# Nanobody mutants against a bacterial DUF5615 domain-containing protein

Target, a bacterial DUF5615 domain-containing protein: MSILKIYLNENLSWKISKALRECGYDVVSSHETGMNAEEDDIQFEFAVSEKRAVVTNNFADFVKLCSEYSSSGKDHYGVIFTTKYTTSEIIRRLRILLKTMTAEQLKNQIRWLNEFD

Starting nanobody (the binder, numbered sequentially): QVQLVESGGGVVQPGRSLRLSCAASGSTLNNFYLGWYRQAPGKQRELVASIFTTTGLPNYADSVKGRFTISRDNSKNTMYLQMNSLKPEDTAVYYCYALDLDLVYTDPPGDVDYWGQGTQVTVSS

The predicted pose of the binder on its target:
């Protein structure tokens, strides 16, 4: 059994990670890890090093990173894209995701927060 | 506004095949994330297969790899799921899903994604 761990990209409020940690989930943000000024590839490498799925609204950059990992045979622990939702809606949908998915199910996968309603 | 209509479900014996179709209307599926999801009674909805329309490269859940194939016919604005070697555990309502990648950055985020109504697949002896 693997516990799902989450990394929030800097375009998402750090308050999301705080709220989810208060519910007992392992969620960190780029702001809290000091990664918010780093390039997306460095942030992705950090999330992978900690076996974290990335939650981001930056579809263009992260779909490219996923493709690069796939073509070079490198593993990642999931990328979860979101469209423009409010902070409270992101929290609600992430709680559904965290209750219904395992780390194994997300490994090397792309999912959309939109599908967790 | 996109509308999705699934068809091709039914009752079949184990080992047989079915092909599901998801016909789209209201927009062409030029830059979309498309997926098939399924939900069995009492279980969570799960991803079965997905495809990005731009690359054409598919992705599959481990439980269906080698048995199911997702594909598209651009001329008919239709996505397919070919399901071979069906097993009783494949019994579920199957839904198609479409997310418009041109709208992921819009504000307000109108109708960016769409679900079909579902089609029942039952695999029983």
């Amino acid at each position: 059994m693997s516990i799902l761990k989450i990394y929030l990209n800097e375009n998402l409020s750090w308050k999301i990670s705080k709220a989810l940690r208060e519910c007992g989930y392992d969620v960190v943000s780029s702001h809290e890890t000091g990664m918010n000024a780093e390039e997306d590839d460095i942030q992705f490498e950090f999330a992978v090093s900690e076996k974290r799925a990335v939650v981001t609204n930056n579809f263009a950059d992260f779909v490219k990173l996923c493709s690069e990992y796939s073509s070079s045979g490198k593993d990642h622990y999931g990328v979860i894209f979101t469209t423009k939702y409010t902070t409270s809606e992101i929290i609600r949908r992430l709680r559904i995701l965290l209750k219904t998915m395992t780390a194994e199910q997300l490994k090397n996968q792309i999912r959309w927060l939109n599908e967790f309603d | 506004q996109v509308q999705l209509v699934e068809s091709g479900g039914g009752v079949v014996q184990p080992g047989r095949s079915l092909r599901l179709s998801c016909a789209a209307s209201g927009s062409t599926l030029n830059n979309f994330y498309l997926g098939w999801y399924r939900q069995a009674p009492g279980k969570q909805r799960e991803l079965v297969a997905s495809i990005f329309t731009t690359t054409g490269l598919p992705n599959y859940a481990d439980s269906v790899k080698g048995r199911f194939t997702i594909s598209r016919d651009n001329s008919k604005n239709t996505m397919y799921l070919q399901m071979n070697s069906l097993k009783p555990e494949d019994t579920a309502v199957y839904y198609c899903y479409a997310l418009d990648l041109d709208l992921v950055y819009t504000d307000p985020p109108g109708d960016v994604d769409y679900w079909g109504q579902g089609t029942q697949v039952t695999v029983s002896s």

All structures and effects on binding described here came from computation rather than experiment.

Mutant 1. Leu99Tyr and Leu101Phe, in CDR3, made the binder much less likely to bind, by the model. In the starting design, the initial reference, Leu99 lay against target Trp112 and Asn114, and Leu101 against target Phe59 and Trp112. The mutant could not be placed reliably, perhaps because these sites suited compact leucines better than rigid rings.

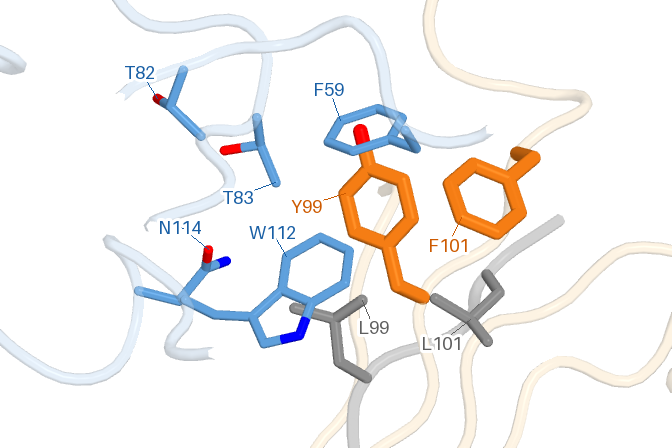
Leu99Tyr and Leu101Phe near target Phe59, Trp112 and Asn114, with old side chains gray, new ones orange and target residues blue. In every panel, a dashed line is a polar contact in that particular model; the text counts only contacts that most of the models share.

Mutant 2. With Tyr33Val, Leu99Glu and Leu101Tyr, the modelled likelihood of binding fell sharply. All three original residues, including Tyr33 in CDR1, had touched target Trp112, and no dependable binding geometry remained. Shrinking one side chain, charging another and enlarging the third may have disrupted that hydrophobic cluster.

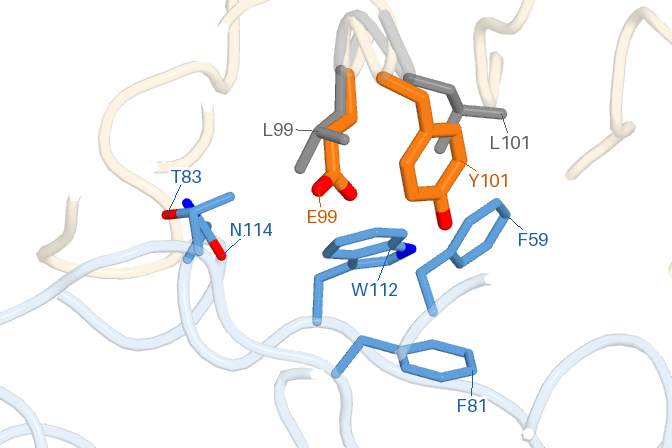
Leu101Tyr and Leu99Glu, overlaid on the reference pose, near target Phe59, Trp112 and Asn114.

Mutant 3. Leu99Trp with Thr106Gln was predicted to be far less likely to bind. Trp99 kept the leucine's partners and added target Thr83, while Gln106 lost a marginal contact with target Lys84. The binder shifted, and its Tyr37, Leu47 and Asn59 lost interactions with target Glu115, Arg111 and Gln109, respectively. The bulky indole may have displaced it.

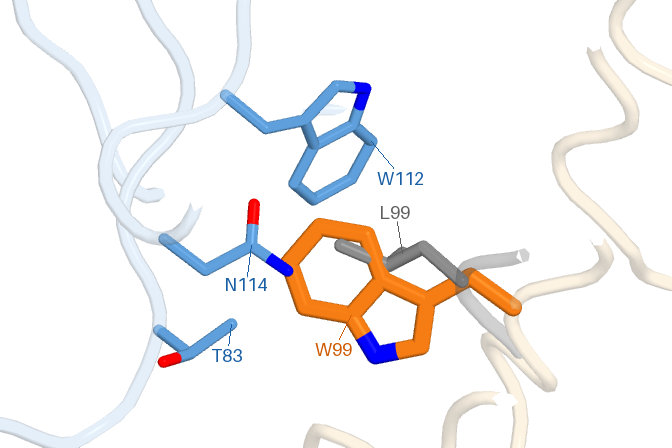
Leu99Trp beside target Thr83, Trp112 and Asn114.

Mutant 4. Tyr97Trp alone left the binder much less likely to bind in the model. Tyr97, at the base of CDR3, had only grazed target Trp112, Asn114 and Glu115. The tryptophan packed against Trp112 and Glu115, and binder Pro109 reached target Lys84. These added contacts did not explain the decline.

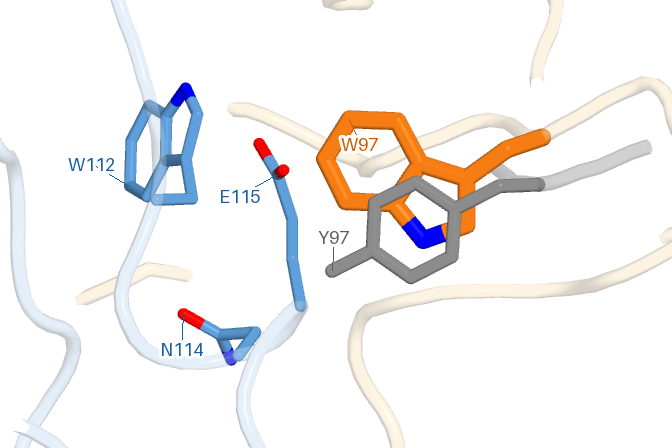
Tyr97Trp beside target Trp112, Asn114 and Glu115.

Mutant 5. For Leu101Lys with Tyr105Trp, the model judged binding far less likely. Tyr105 had hydrogen-bonded to the backbone of target Phe59 and Ala60, and the mutant had no reliable placement. A charge between target Phe59 and Trp112 was plausibly costly, although the larger ring at 105 could also have contributed.

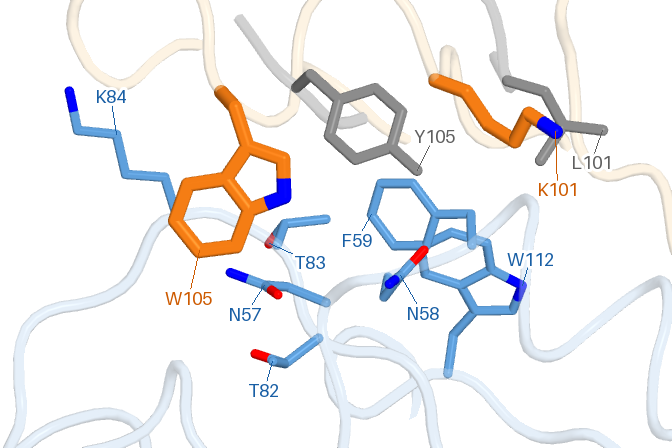
Tyr105Trp and Leu101Lys near target Asn57, Phe59, Thr83 and Trp112.

Mutant 6. Tyr33Trp lowered the predicted likelihood of binding. Either ring rested on target Trp112, so the extra bulk gained no new partner, and the contacts gave no clear cause. The starting design remained the reference.

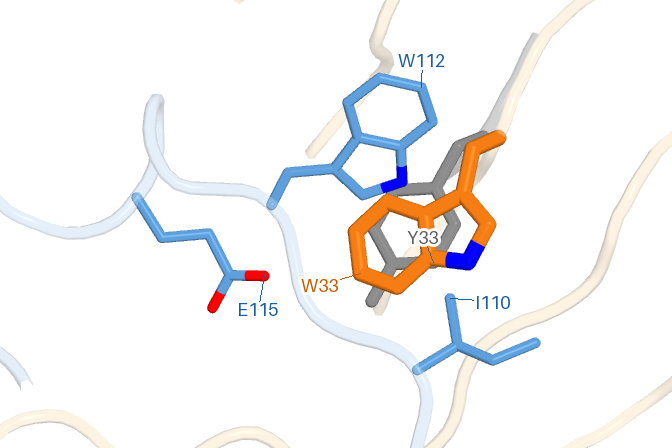
Tyr33Trp near target Ile110, Trp112 and Glu115.

Mutant 7. Tyr105Leu made the binder more likely to bind, by the model, and was carried forward. The tyrosine's hydrogen bonds to the target backbone gave way to packing against target Asn57 and Phe59. In CDR2, Thr55 gained contact with target Val63, and Asn59 with target Gln109 and Ile110, while binder Val104 left target Trp112 and binder Asp107 left target Lys84. A compact nonpolar group apparently served this site better than a hydrogen-bonding ring.

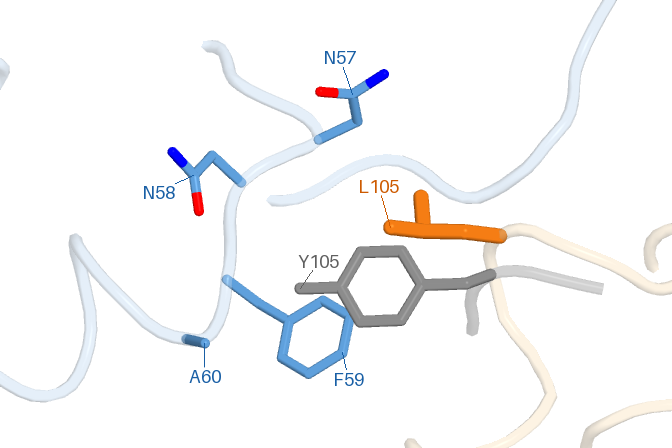
Tyr105Leu beside target Asn57, Asn58, Phe59 and Ala60.

Mutant 8. Asp102Ser, Val104Ala and Asp107Val together raised the modelled likelihood of binding, giving a new reference. Val104 had touched target Phe59 and Thr83. Ala104 kept Phe59 and formed a backbone-to-backbone hydrogen bond with target Lys84, possibly because a smaller side chain let the loop approach. Binder Leu99 gained target Thr83, and binder Asn59 lost its packing on target Ile110. Positions 102 and 107 made little or no contact before or after, and no mutation could be credited individually.

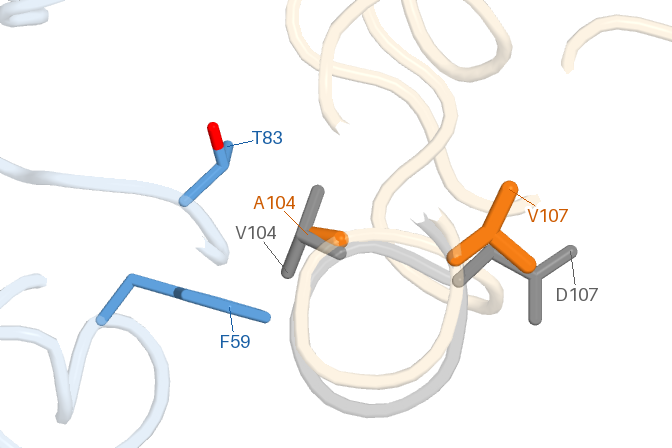
Val104Ala and Asp107Val, with target Phe59 and Thr83.

Mutant 9. After Phe52Met and Asn59Phe in CDR2, binding was predicted to be much less likely. In the reference, Phe52 sat among target Val63, Phe81, Ile110 and Trp112, whereas Met52 lay against target Phe59, Ala60 and Val63. The new phenylalanine at 59 touched target Ile110 but could not reproduce the asparagine's hydrogen bonds to target Gln109 and the Ile110 backbone. Both losses probably mattered, and neighbouring contacts also rearranged.

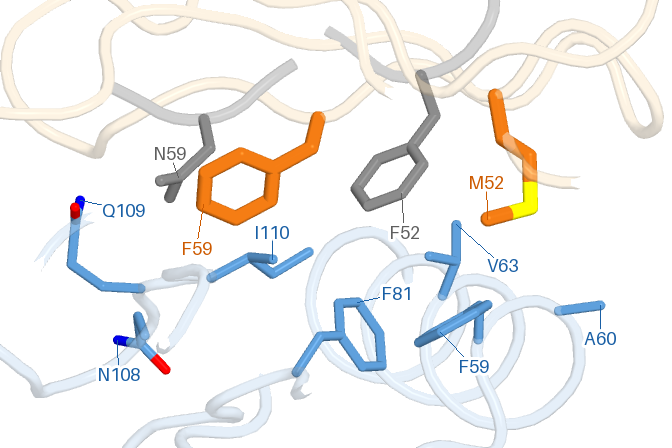
Phe52Met and Asn59Phe near target Phe59, Val63, Phe81, Gln109 and Ile110.

Mutant 10. Tyr97Asp was far less likely to bind, according to the model. Tyr97 had merely brushed target Asn114, and Asp97 made no lasting contact. Despite some new packing elsewhere, binder Tyr37, Asn59 and Asp113 lost hydrogen bonds to target Glu115, Gln109 and Asn114, respectively. Since tryptophan had also fared badly here, the tyrosine may have supported the binder's own shape.

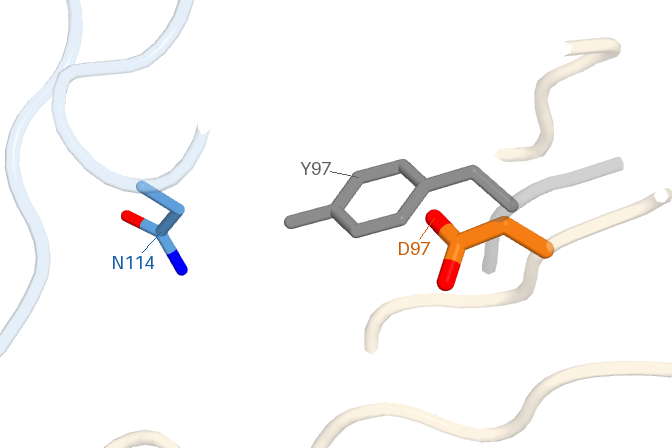
Tyr97Asp near target Asn114.

Mutant 11. Ala104Val with Leu105Glu greatly reduced the predicted likelihood of binding. Val104 touched target Thr83 and Trp112 but lacked the alanine's backbone bond to target Lys84, and Glu105 only skimmed target Asn57 and Phe59, where leucine had packed. Binder Phe52 also moved from target Phe81 and Trp112 to Phe59. A carboxylate was presumably a poor partner for that aromatic surface, though the valine also undid an earlier change.

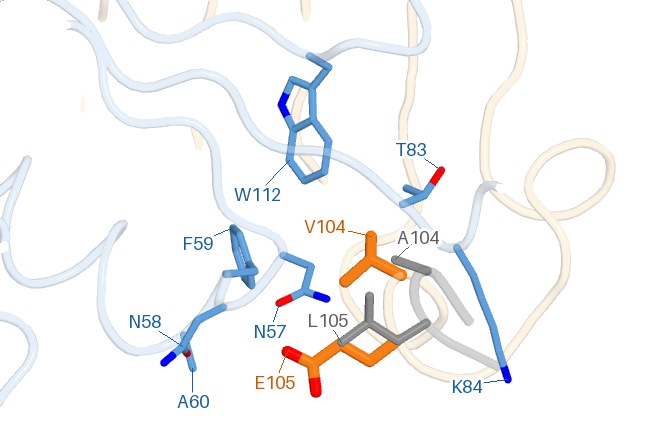
Ala104Val and Leu105Glu near target Asn57, Phe59, Thr83, Lys84 and Trp112.

Mutant 12. Leu99Tyr and Val107Arg gave a binder that the model found much less likely to bind. Tyr99 still touched target Thr83 and Trp112, and position 107 stayed at the fringe of target Lys84. As in mutant 3, binder Tyr37, Leu47 and Asn59 lost interactions, again suggesting that a ring at 99 disturbed the fit. Repulsion between Arg107 and target Lys84 was also possible.

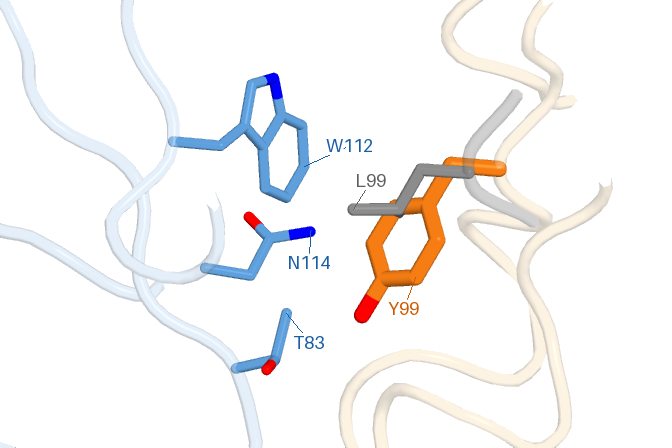
Leu99Tyr beside target Thr83, Trp112 and Asn114.

Mutant 13. Phe52Tyr, which added only a hydroxyl, made binding far less likely in the model. The ring kept target Val63 but lost Phe81, Ile110 and Trp112. Binder Thr55 and Leu57 lost target Val63 and Ser67, respectively, and binder Asn59 lost its hydrogen bond to target Gln109. Together with mutant 9, this suggested a snug hydrophobic pocket matched to phenylalanine.

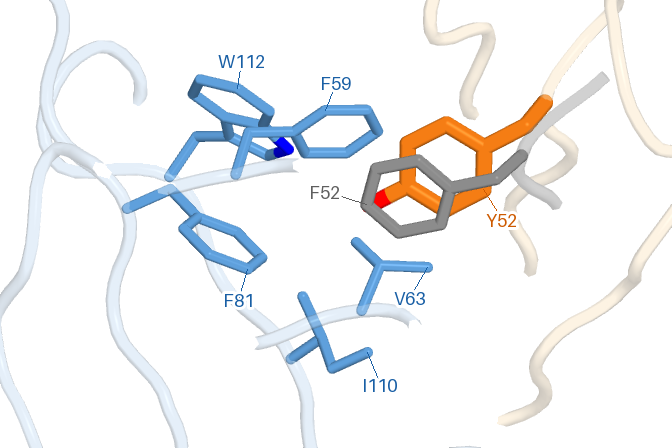
Phe52Tyr among target Phe59, Val63, Phe81, Ile110 and Trp112.

Mutant 14. With Pro109Gly and Gly110Asp in CDR3, the binder was predicted to be more likely to bind, and both were kept. Pro109 had lain against target Lys84 and Tyr85, whereas Gly109 made backbone hydrogen bonds with target Lys84 and Asn114. Position 110, previously without a steady partner, now hydrogen-bonded to target Tyr85 and formed a salt bridge with target Arg93. Binder Val112 also gained target Thr83. Glycine's flexibility and free amide may have helped position the aspartate.

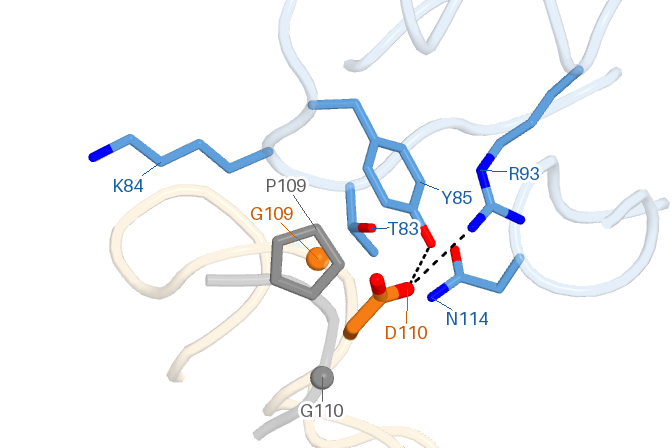
Pro109Gly and Gly110Asp near target Lys84, Tyr85, Arg93 and Asn114.

Mutant 15. Asn30Asp in CDR1 and Pro58Lys in CDR2 increased the modelled likelihood of binding, and this mutant became the reference. Neither position touched the target consistently before or after. Binder Leu57 gained target Val63, and binder Asn59 exchanged its hydrogen bond to target Gln109 for one to the target Asn108 backbone. Any benefit was probably indirect, perhaps through relaxation of CDR2.

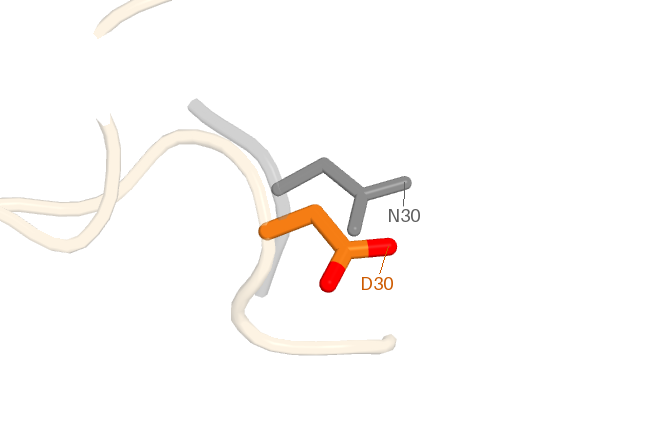
Asn30Asp, with no target residue close enough to be drawn.

Mutant 16. Thr55Tyr, Gly109Leu and Asp113Asn were less likely to bind in combination, by the model, and were not kept. Tyr55 touched target Lys64 instead of Val63. Leu109 packed against target Asn114 but lacked the glycine's backbone bonds, and Asn113 lost the aspartate's contact with that same target residue. Binder Leu99 also left target Thr83 and Asn114. These losses seemingly outweighed new packing by binder Leu57, Asn59 and Leu105.

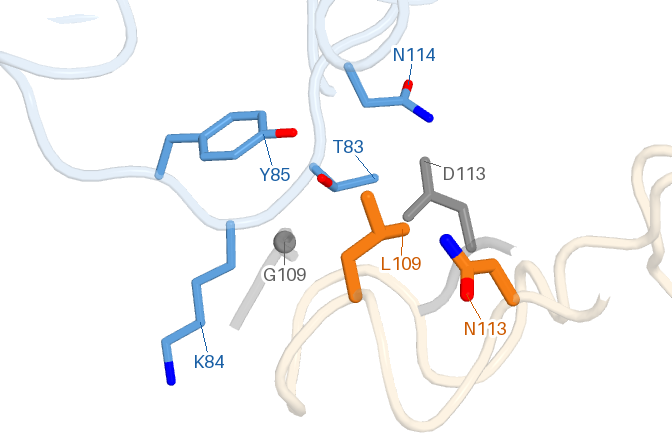
Gly109Leu and Asp113Asn near target Thr83, Lys84, Tyr85 and Asn114.

Mutant 15 was the best design overall and was predicted to be far more likely to bind than the start, with a confidently modelled interface. It carried Asn30Asp, Pro58Lys, Asp102Ser, Val104Ala, Tyr105Leu, Asp107Val, Pro109Gly and Gly110Asp.

Final nanobody: QVQLVESGGGVVQPGRSLRLSCAASGSTLDNFYLGWYRQAPGKQRELVASIFTTTGLKNYADSVKGRFTISRDNSKNTMYLQMNSLKPEDTAVYYCYALDLSLALTVPGDDVDYWGQGTQVTVSS

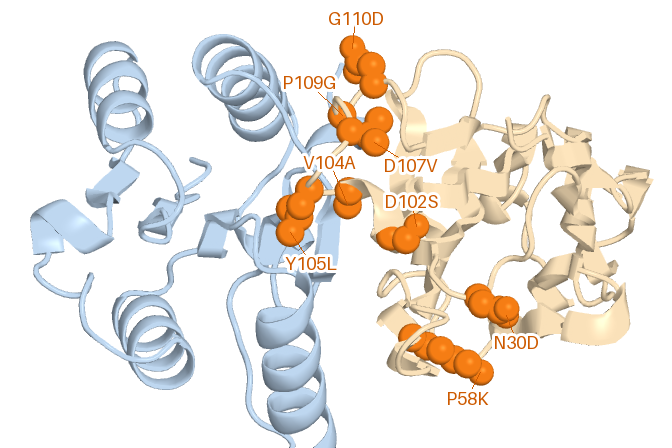
The final complex, with the target pale blue, the binder pale orange and side chains that differ from the start as orange spheres.

For this target, the predictions favored closely sized hydrophobic side chains at the centre: binder Phe52 among target Val63, Phe81, Ile110 and Trp112, binder Tyr33, Leu99 and Leu101 around target Trp112, and binder Leu105 against target Phe59. At the edge they favored small residues, Ala104 and Gly109, whose backbones could bond to target Lys84, and an acidic residue at binder position 110 facing target Tyr85 and Arg93. Binder Asn59 supplied hydrogen bonds to the backbone of target Asn108 and Ile110, while framework Tyr37, Gln44 and Leu47 met target Glu115, Thr100 and Arg111, respectively.

The clearest changes to avoid, each tested alone, were a hydroxyl on binder Phe52, a larger ring at 33, and tryptophan or aspartate in place of Tyr97. The predictions also disfavored rings or charges at binder positions 99 and 101, a charge at 105, and bulkier residues at 104 and 109, although these were tested only alongside other mutations.